# An antibody Fv against a probable UDP-N-acetyl-D-mannosaminuronic acid transferase

The target, from Gammaproteobacteria: MAGADLWEALMARAGQNGTPVFLVGGKPEVLAQTEAKLRAQWRVNIVGSQDGYFTPEQRQALFERIHASGAQIVTVAMGSPKQEIFMRDCRKTHPDALYMGVGGTYDVFTGHVKRAPKIWQNLGLEWLYRLLSQPSRITRQLRLLRYLRWHYTGNL

The starting Fv, with VH and VL each numbered sequentially: VH: EVQLLESGGGLVQPGGSLRLSCAASGFTLSYYIMSWVRQAPGKGLELVSDINLKSLGSATYYSDSVKDRFTISRDDSKNTLYLQMNSLRAEDTAVYYCTVEPREYEYYWGQGTLVTVSS VL: DIQLTQSPSSLSASVGDRVTITCRASQSINNRGNSILHWYQQKPGKAPKLLIYRASYLASGVPSRFSGSGSGTDFTLTISSLQPEDFATYYCQHNASRPFTFGGGTKVEIK

Here is the predicted structure of the unmutated complex.
Amino acid sequence: MAGADLWEALMARAGQNGTPVFLVGGKPEVLAQTEAKLRAQWRVNIVGSQDGYFTPEQRQALFERIHASGAQIVTVAMGSPKQEIFMRDCRKTHPDALYMGVGGTYDVFTGHVKRAPKIWQNLGLEWLYRLLSQPSRITRQLRLLRYLRWHYTGNL
Amino acid sequence: EVQLLESGGGLVQPGGSLRLSCAASGFTLSYYIMSWVRQAPGKGLELVSDINLKSLGSATYYSDSVKDRFTISRDDSKNTLYLQMNSLRAEDTAVYYCTVEPREYEYYWGQGTLVTVSS
Amino acid sequence: DIQLTQSPSSLSASVGDRVTITCRASQSINNRGNSILHWYQQKPGKAPKLLIYRASYLASGVPSRFSGSGSGTDFTLTISSLQPEDFATYYCQHNASRPFTFGGGTKVEIK
């Protein structure tokens, strides 16, 4: 699964570098399991989290909490278009972070959604397997990478 | 609601064995690092053992004071953590807590179970 | 293993006093600007209760008279105005690496 593989690689690098990460979205239990696995596997510096069950009235307070956290990476698992709207609006309050919409990635990472066949996982090539198997995903991944580059380099 | 309930403590003679249980509710314990922490009477807190997530191979840790005598394990079907304690010594007398940290700001402790090792 | 040394081991104080407890680590517990150092309160016969996480963040439901500060190797728990319910033993604990360890504790007693 190409999106999940990209996110996992980003989290592993964030753990190596101590980069502060804020996680948004998912069901409460899945989010908690995601946090626990990220800390256990890569010692990821998780400076905050929020499941996907907040009201529109609570959104601005959440943006301020993300800003106060000092997060440099914000990942959002709310599905399209909700996650893109969230990221657009959150950036108005907290512009100095890399934003990544990740859809169902927390469910994949925690094992609630199946991954690529074992041979690809054992070689660390799960992202490549998904990319080669689903050409339309290549287009989505290229747009995501362009979007991440824009945000990370400040060209927005 | 997350809850942890320890059991299995009691009085045992030196050299004896005891198995502690920690029944977990409100979460699936195999997704988290689970730990046993003990506190001898009038003393501080000491990590005894922990066990890693199932998805990361369930790797275990033991403090030097209990290595080769204690075994941590879990039963996922019962959502229960265990501590098998063999070759017990007087210095193992303590209240034993199981603990979990689902998030850095959410540490949960059981009520503790007393183990007394005395002739 | 990272050892935590708390000071003092005990203290006597009156209601309303400002109390400061220190915790020193044998090596830095810095995760790139984050100190994974927690403070617990324990009353007799009870399991420890989380007060402060990551050196300075107040846990849910904990009164604002509790605060934490510090980074690297030196950390402080402060109670700005001691209340009757604050007489307890306080522990620092790190989870910067496996295994996690605890400080020796600080008993806060009524003067």

All structures and binding outcomes were estimated by computation, and none was measured.

## CDR-H1, CDR-H2 and the target helix

The first design carried VH Leu56Tyr. The leucine, in CDR-H2, lay against Lys37, Ala40 and Gln41 of a target helix. Predicted affinity for the variant fell sharply. No reliable pose emerged, perhaps because this shallow surface suited a compact aliphatic group better than a ring.

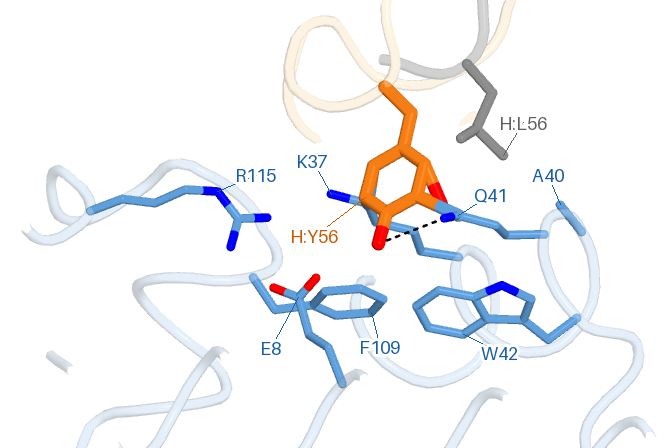
VH Leu56Tyr near target Lys37, Ala40 and Gln41, with the old side chain gray, the new one orange and the target's residues blue. In every panel, a dashed line is a polar contact in that particular model; the text goes by what most predictions agree on, which may be fewer bonds.

VH Tyr31Leu/Ser55Thr altered a CDR-H1 tyrosine resting on target Gln33 and a CDR-H2 serine that grazed Lys37. Predicted binding dropped steeply, and the model could not place the Fv with confidence. Losing the broad aromatic face was a plausible cause, though this pair alone could not establish it.

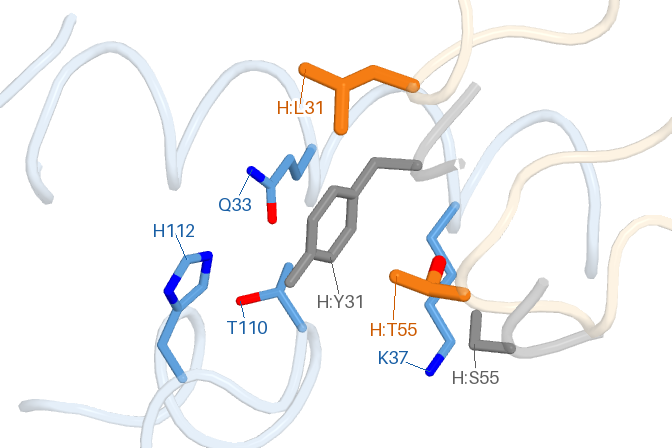
VH Tyr31Leu/Ser55Thr with target Gln33 and Lys37.

VH Tyr31Gln/Ile33Tyr/Ser55Ala changed the same two positions along with an isoleucine that covered target Ala40. Next to the working design, still the starting Fv, it was predicted to bind far worse. The pose was uncertain; a tyrosine may have crowded the close approach to Ala40, but any of the mutations could have contributed.

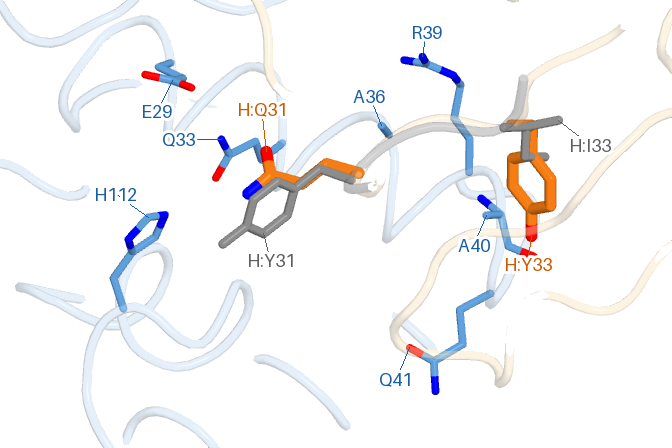
VH Tyr31Gln/Ile33Tyr, laid onto the earlier pose, with target Gln33, Ala36 and Ala40.

VH Tyr31Gln was next paired with VL Asn34Ser, in CDR-L1. The original residues packed against target Gln33 and Asn45, respectively. Predicted affinity fell a long way, with no dependable pose. Both replacements were smaller and may have left gaps.

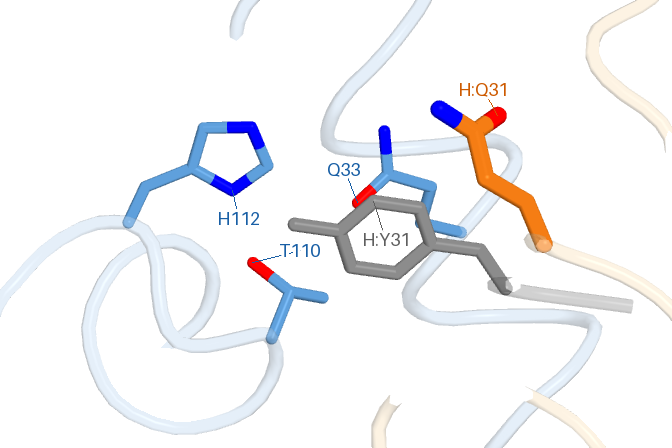
VH Tyr31Gln with target Gln33, Thr110 and His112.

## The target loops and the helix end

VL Asn31Arg/Asn34Phe/Arg54Tyr involved the target loop following the helix. VL Asn31 hydrogen-bonded to the backbone of target Arg43, VL Asn34 lay against Asn45, and VL Arg54, in CDR-L2, bonded to the backbone of Ile46. Modelled binding weakened greatly, and no convincing complex formed. Backbone hydrogen bonds demand precise distances and angles, which the replacements may not have met.

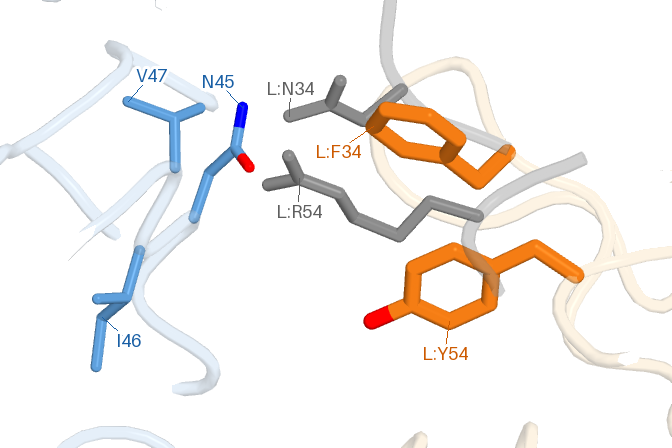
VL Asn34Phe/Arg54Tyr with target Asn45, Ile46 and Val47.

VH Leu56Arg returned to the leucine over target Lys37, Ala40 and Gln41. Compared with the working design, it was predicted to bind much more weakly. It had no reliable pose. A positive charge near Lys37 may have been unwelcome, but the similar result with tyrosine pointed more broadly to a need for leucine's size and nonpolar surface.

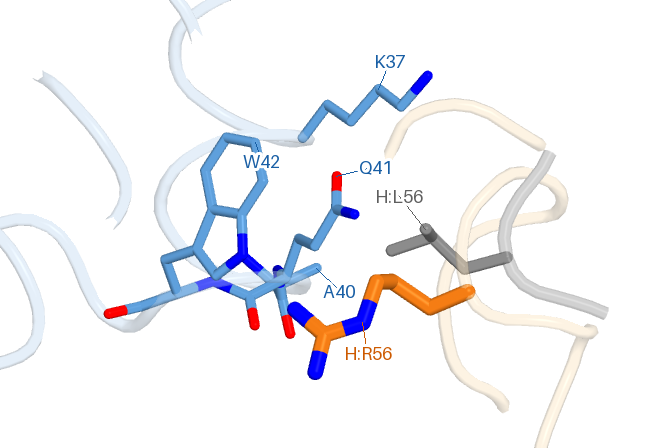
VH Leu56Arg, laid onto the earlier pose, with target Lys37, Ala40 and Gln41.

VL Asn31Ile/Arg32Gln/Ser97Phe spanned CDR-L1 and CDR-L3. VL Asn31 bonded to the backbone of target Arg43, and VL Ser97 brushed that residue; VL Arg32 bonded to the Gln16 backbone and lay along Asn17 and Gly18. Predicted affinity plunged, leaving the pose unresolved. Isoleucine cannot form a side-chain hydrogen bond, one possible cost among several.

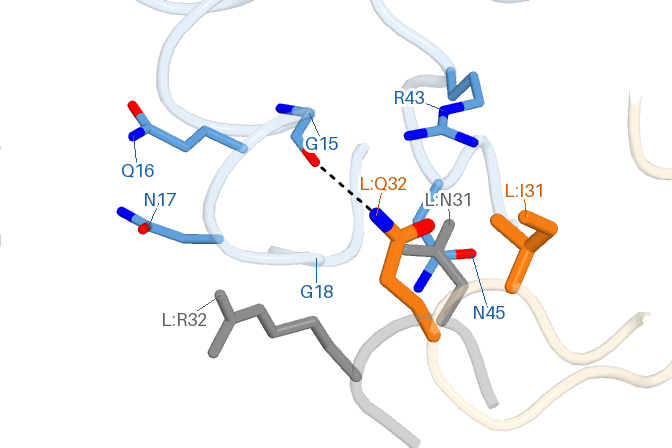
VL Arg32Gln/Asn31Ile with target Gln16, Asn17, Gly18 and Arg43.

VL Gly33Asn added a side chain where CDR-L1 made no consistent contact. Computed binding stayed about the same. The asparagine only skimmed target Gly18 and Asn45, apparently finding room but little to grip, and it was not kept.

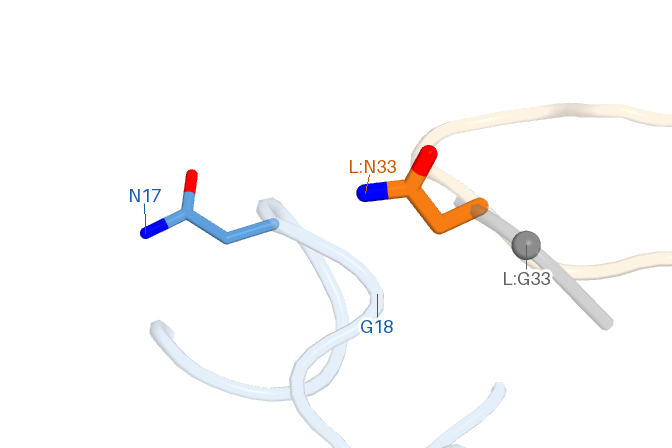
VL Gly33Asn with target Asn17 and Gly18.

## Along the helix face

VH Tyr32Val replaced a ring lying across target Ala32, Gln33 and Ala36. Relative to the working design, the variant was predicted to bind far less well. No trustworthy pose was found. Alanines a helical turn apart leave a flat patch that a ring can cover, and valine was probably too short to span it.

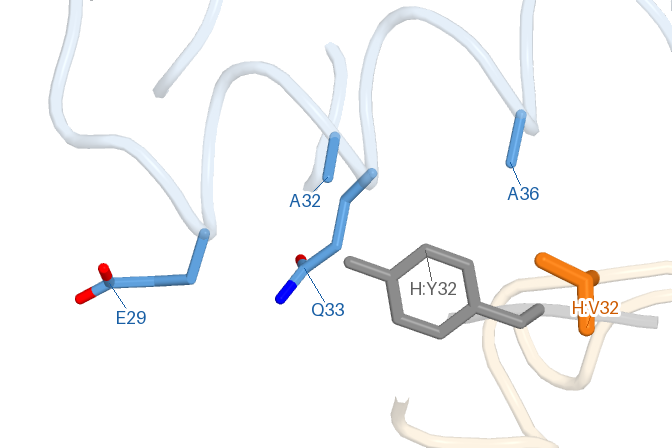
VH Tyr32Val with target Ala32, Gln33 and Ala36.

VH Thr28Pro/Tyr31Gly changed a threonine at the fringe of target Glu29 and the tyrosine on Gln33. Predicted affinity declined steeply, again without a settled pose. Proline and glycine could each have reshaped CDR-H1. Every design lacking VH Tyr31 had now fared badly, although each carried other mutations.

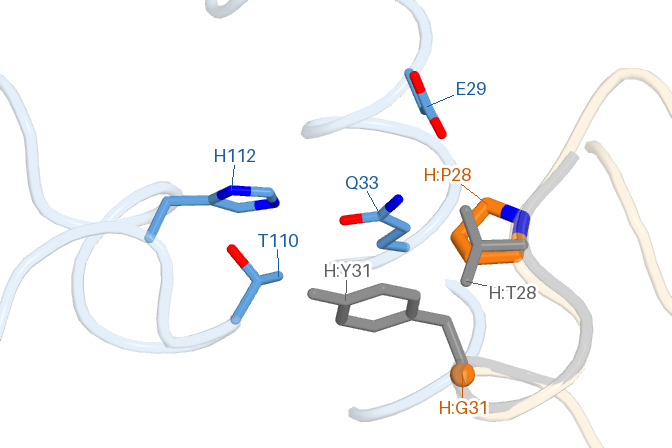
VH Tyr31Gly/Thr28Pro, laid onto the earlier pose, with target Glu29 and Gln33.

VH Leu53Gln altered a CDR-H2 leucine packed against target Lys37. Binding was predicted to go down heavily, and the Fv could not be placed reliably. Lysine has a hydrocarbon stem beneath its charged tip, and the polar amide may have covered that stem poorly.

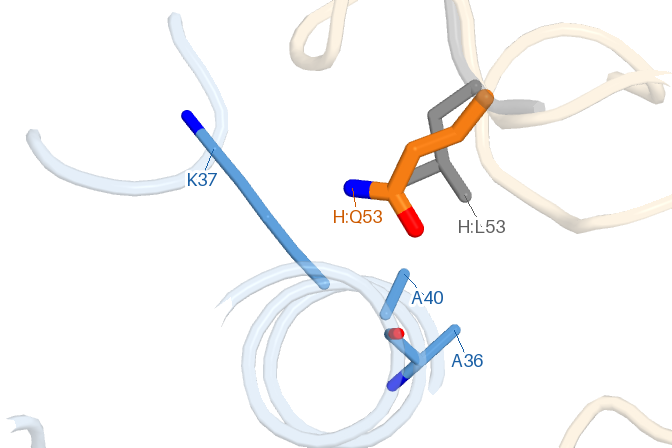
VH Leu53Gln, laid onto the earlier pose, with target Ala36, Lys37 and Ala40.

VH Ser55Thr was then tried alone, at the serine that just reached target Lys37. Beside the working design, it was predicted to bind about equally well. Threonine packed more fully on the lysine without evident benefit and was not retained. Its neutrality suggested that VH Tyr31Leu had caused the loss in the earlier pair.

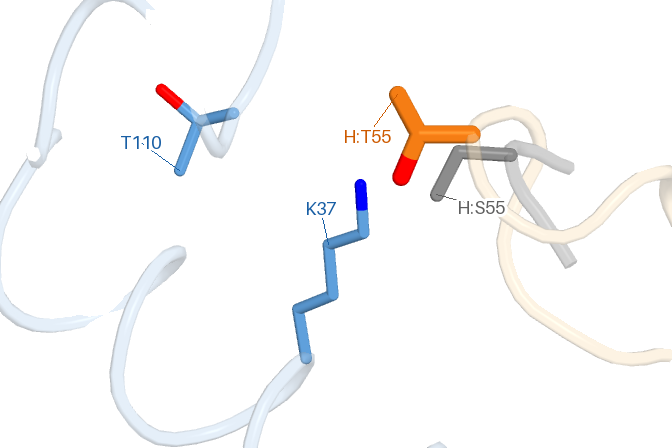
VH Ser55Thr with target Lys37 and Thr110.

## CDR-H3 and its surroundings

The next design combined VH Pro102Arg with VL Arg32Thr/Ala96Tyr. The proline, in CDR-H3, hydrogen-bonded through its backbone to target Arg39, as the CDR-L3 alanine did to Arg43. VL Arg32 contacted target Gln16, Asn17 and Gly18. Predicted affinity rose, and this became the working design.

VH Arg102 preserved the backbone bond, while VL Thr32 kept only the packing on target Gly18 and VL Tyr96 touched Arg43 lightly. The mutated residues' contacts thus did not explain the gain. Unchanged VH Glu101, however, acquired a salt bridge to target Arg39, suggesting that CDR-H3 had settled more favorably. No single mutation could be credited.

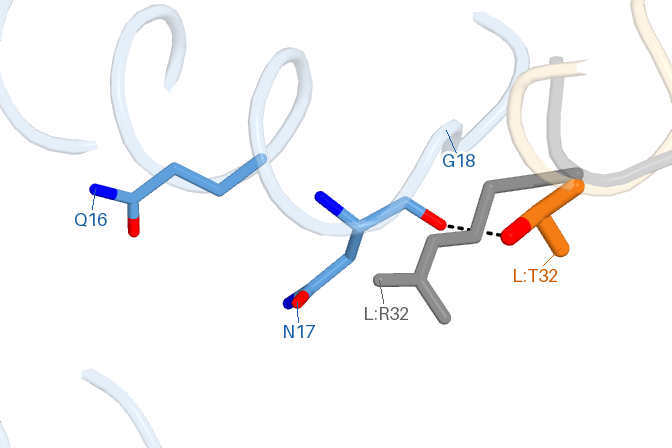
VL Arg32Thr with target Gln16, Asn17 and Gly18.

VH Glu104Tyr/VL Pro99His changed a glutamate that leaned on target Arg39 and a CDR-L3 proline with no lasting contact. Modelled binding went up, and both mutations were carried forward.

VH Tyr104 packed on target Ile46, Val47 and Gly48 and hydrogen-bonded through its backbone to Glu35. Neighboring VH Arg103 gained a bond to the backbone of target Ser49. VL His99 made no steady contact, so the VH mutation was the likelier contributor, though it was not isolated. Removing a negative charge near target Glu35 may also have helped.

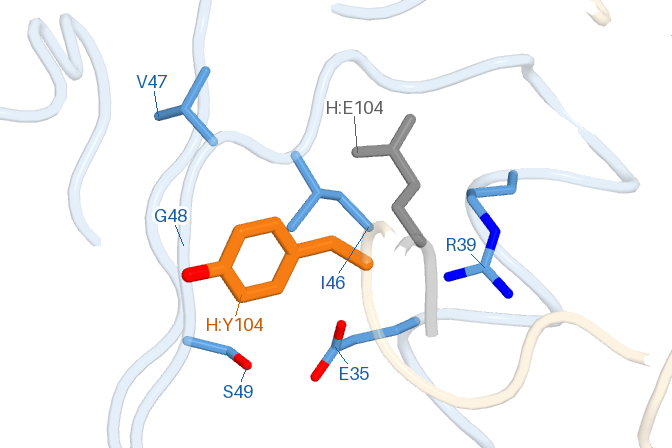
VH Glu104Tyr with target Glu35, Arg39, Ile46, Val47 and Gly48.

VH Leu53Ile/Glu101Phe/Arg102Ile altered the leucine on target Lys37 and the CDR-H3 pair whose backbones bonded to Arg39. VH Glu101 also packed on that arginine and formed the salt bridge with it. Against the working design, this variant was predicted to bind far worse and was set aside.

The backbone bonds survived and VH Phe101 still lay against target Arg39, but the salt bridge was gone. VH Ile53 reached target Ala40 as well as Lys37, and VH Tyr104 added packing on Ser49, while VH Leu56 lost touch with Lys37. The extra packing probably could not repay the lost charge pair, although the shift in CDR-H2 may have shared the blame.

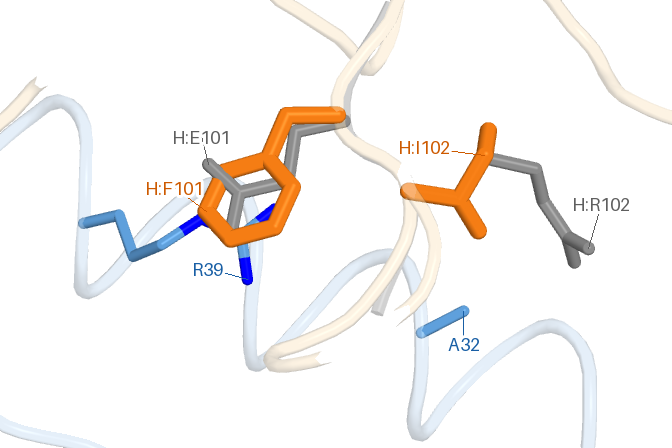
VH Arg102Ile/Glu101Phe with target Ala32 and Arg39.

VH Tyr104Ser removed the ring that lay on target Ile46, Val47 and Gly48, at the position whose backbone bonded to Glu35. Predicted affinity increased, and the mutation was kept.

Serine retained the backbone bond and the packing on target Ile46, and added hydrogen bonds to Glu35 and Arg39. VH Tyr105 gained a bond to the backbone of target Ile46. A small neutral hydroxyl seemingly served this charged pair better than either glutamate or tyrosine, and may have let CDR-H3 sit closer.

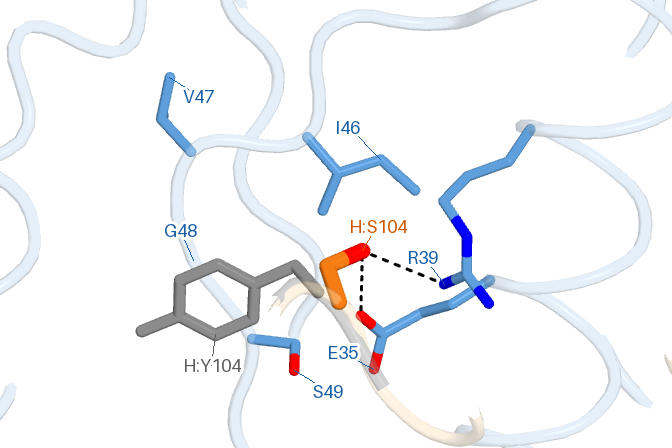
VH Tyr104Ser with target Glu35, Arg39 and Ile46.

## The assembled interface

The best design carried VH Pro102Arg/Glu104Ser and VL Arg32Thr/Ala96Tyr/Pro99His. It was predicted to bind far better than the starting Fv, with a confidently modelled interface.

Its sequence: VH: EVQLLESGGGLVQPGGSLRLSCAASGFTLSYYIMSWVRQAPGKGLELVSDINLKSLGSATYYSDSVKDRFTISRDDSKNTLYLQMNSLRAEDTAVYYCTVERRSYEYYWGQGTLVTVSS VL: DIQLTQSPSSLSASVGDRVTITCRASQSINNTGNSILHWYQQKPGKAPKLLIYRASYLASGVPSRFSGSGSGTDFTLTISSLQPEDFATYYCQHNYSRHFTFGGGTKVEIK

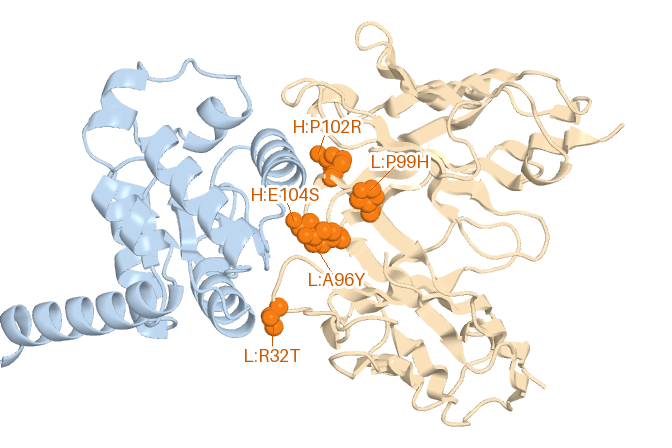
The final complex, with the target pale blue, the Fv pale orange and the side chains that differ from the start as orange spheres.

## What the target asked of a binder

Along the helix, the predictions favored aromatic and aliphatic cover: VH Tyr31 on target Gln33, VH Tyr32 across Ala32 to Ala36, and VH Leu53 and Leu56 around Lys37. VH Ile33 stayed on target Ala40, though it was never varied alone.

In CDR-H3 they favored complementary charges and hydrogen bonds. In the final model, VH Glu101 paired with target Arg39, VH Arg102 with Glu29, and VH Arg103 with Glu35 while also bonding to Ser49. A small hydroxyl at VH position 104 linked target Glu35 and Arg39. At the adjoining loop, VL Asn34 and Tyr96 hydrogen-bonded to target Arg43, and the VL Thr32 backbone to Asn45, although their individual worth was not established.

The predictions argued against shrinking the CDR-H1 tyrosines, putting polar or bulkier residues in place of the CDR-H2 leucines, and trading CDR-H3 charges for hydrophobic groups. They favored keeping the helix packing intact while refining the polar contacts around target Glu35 and Arg39.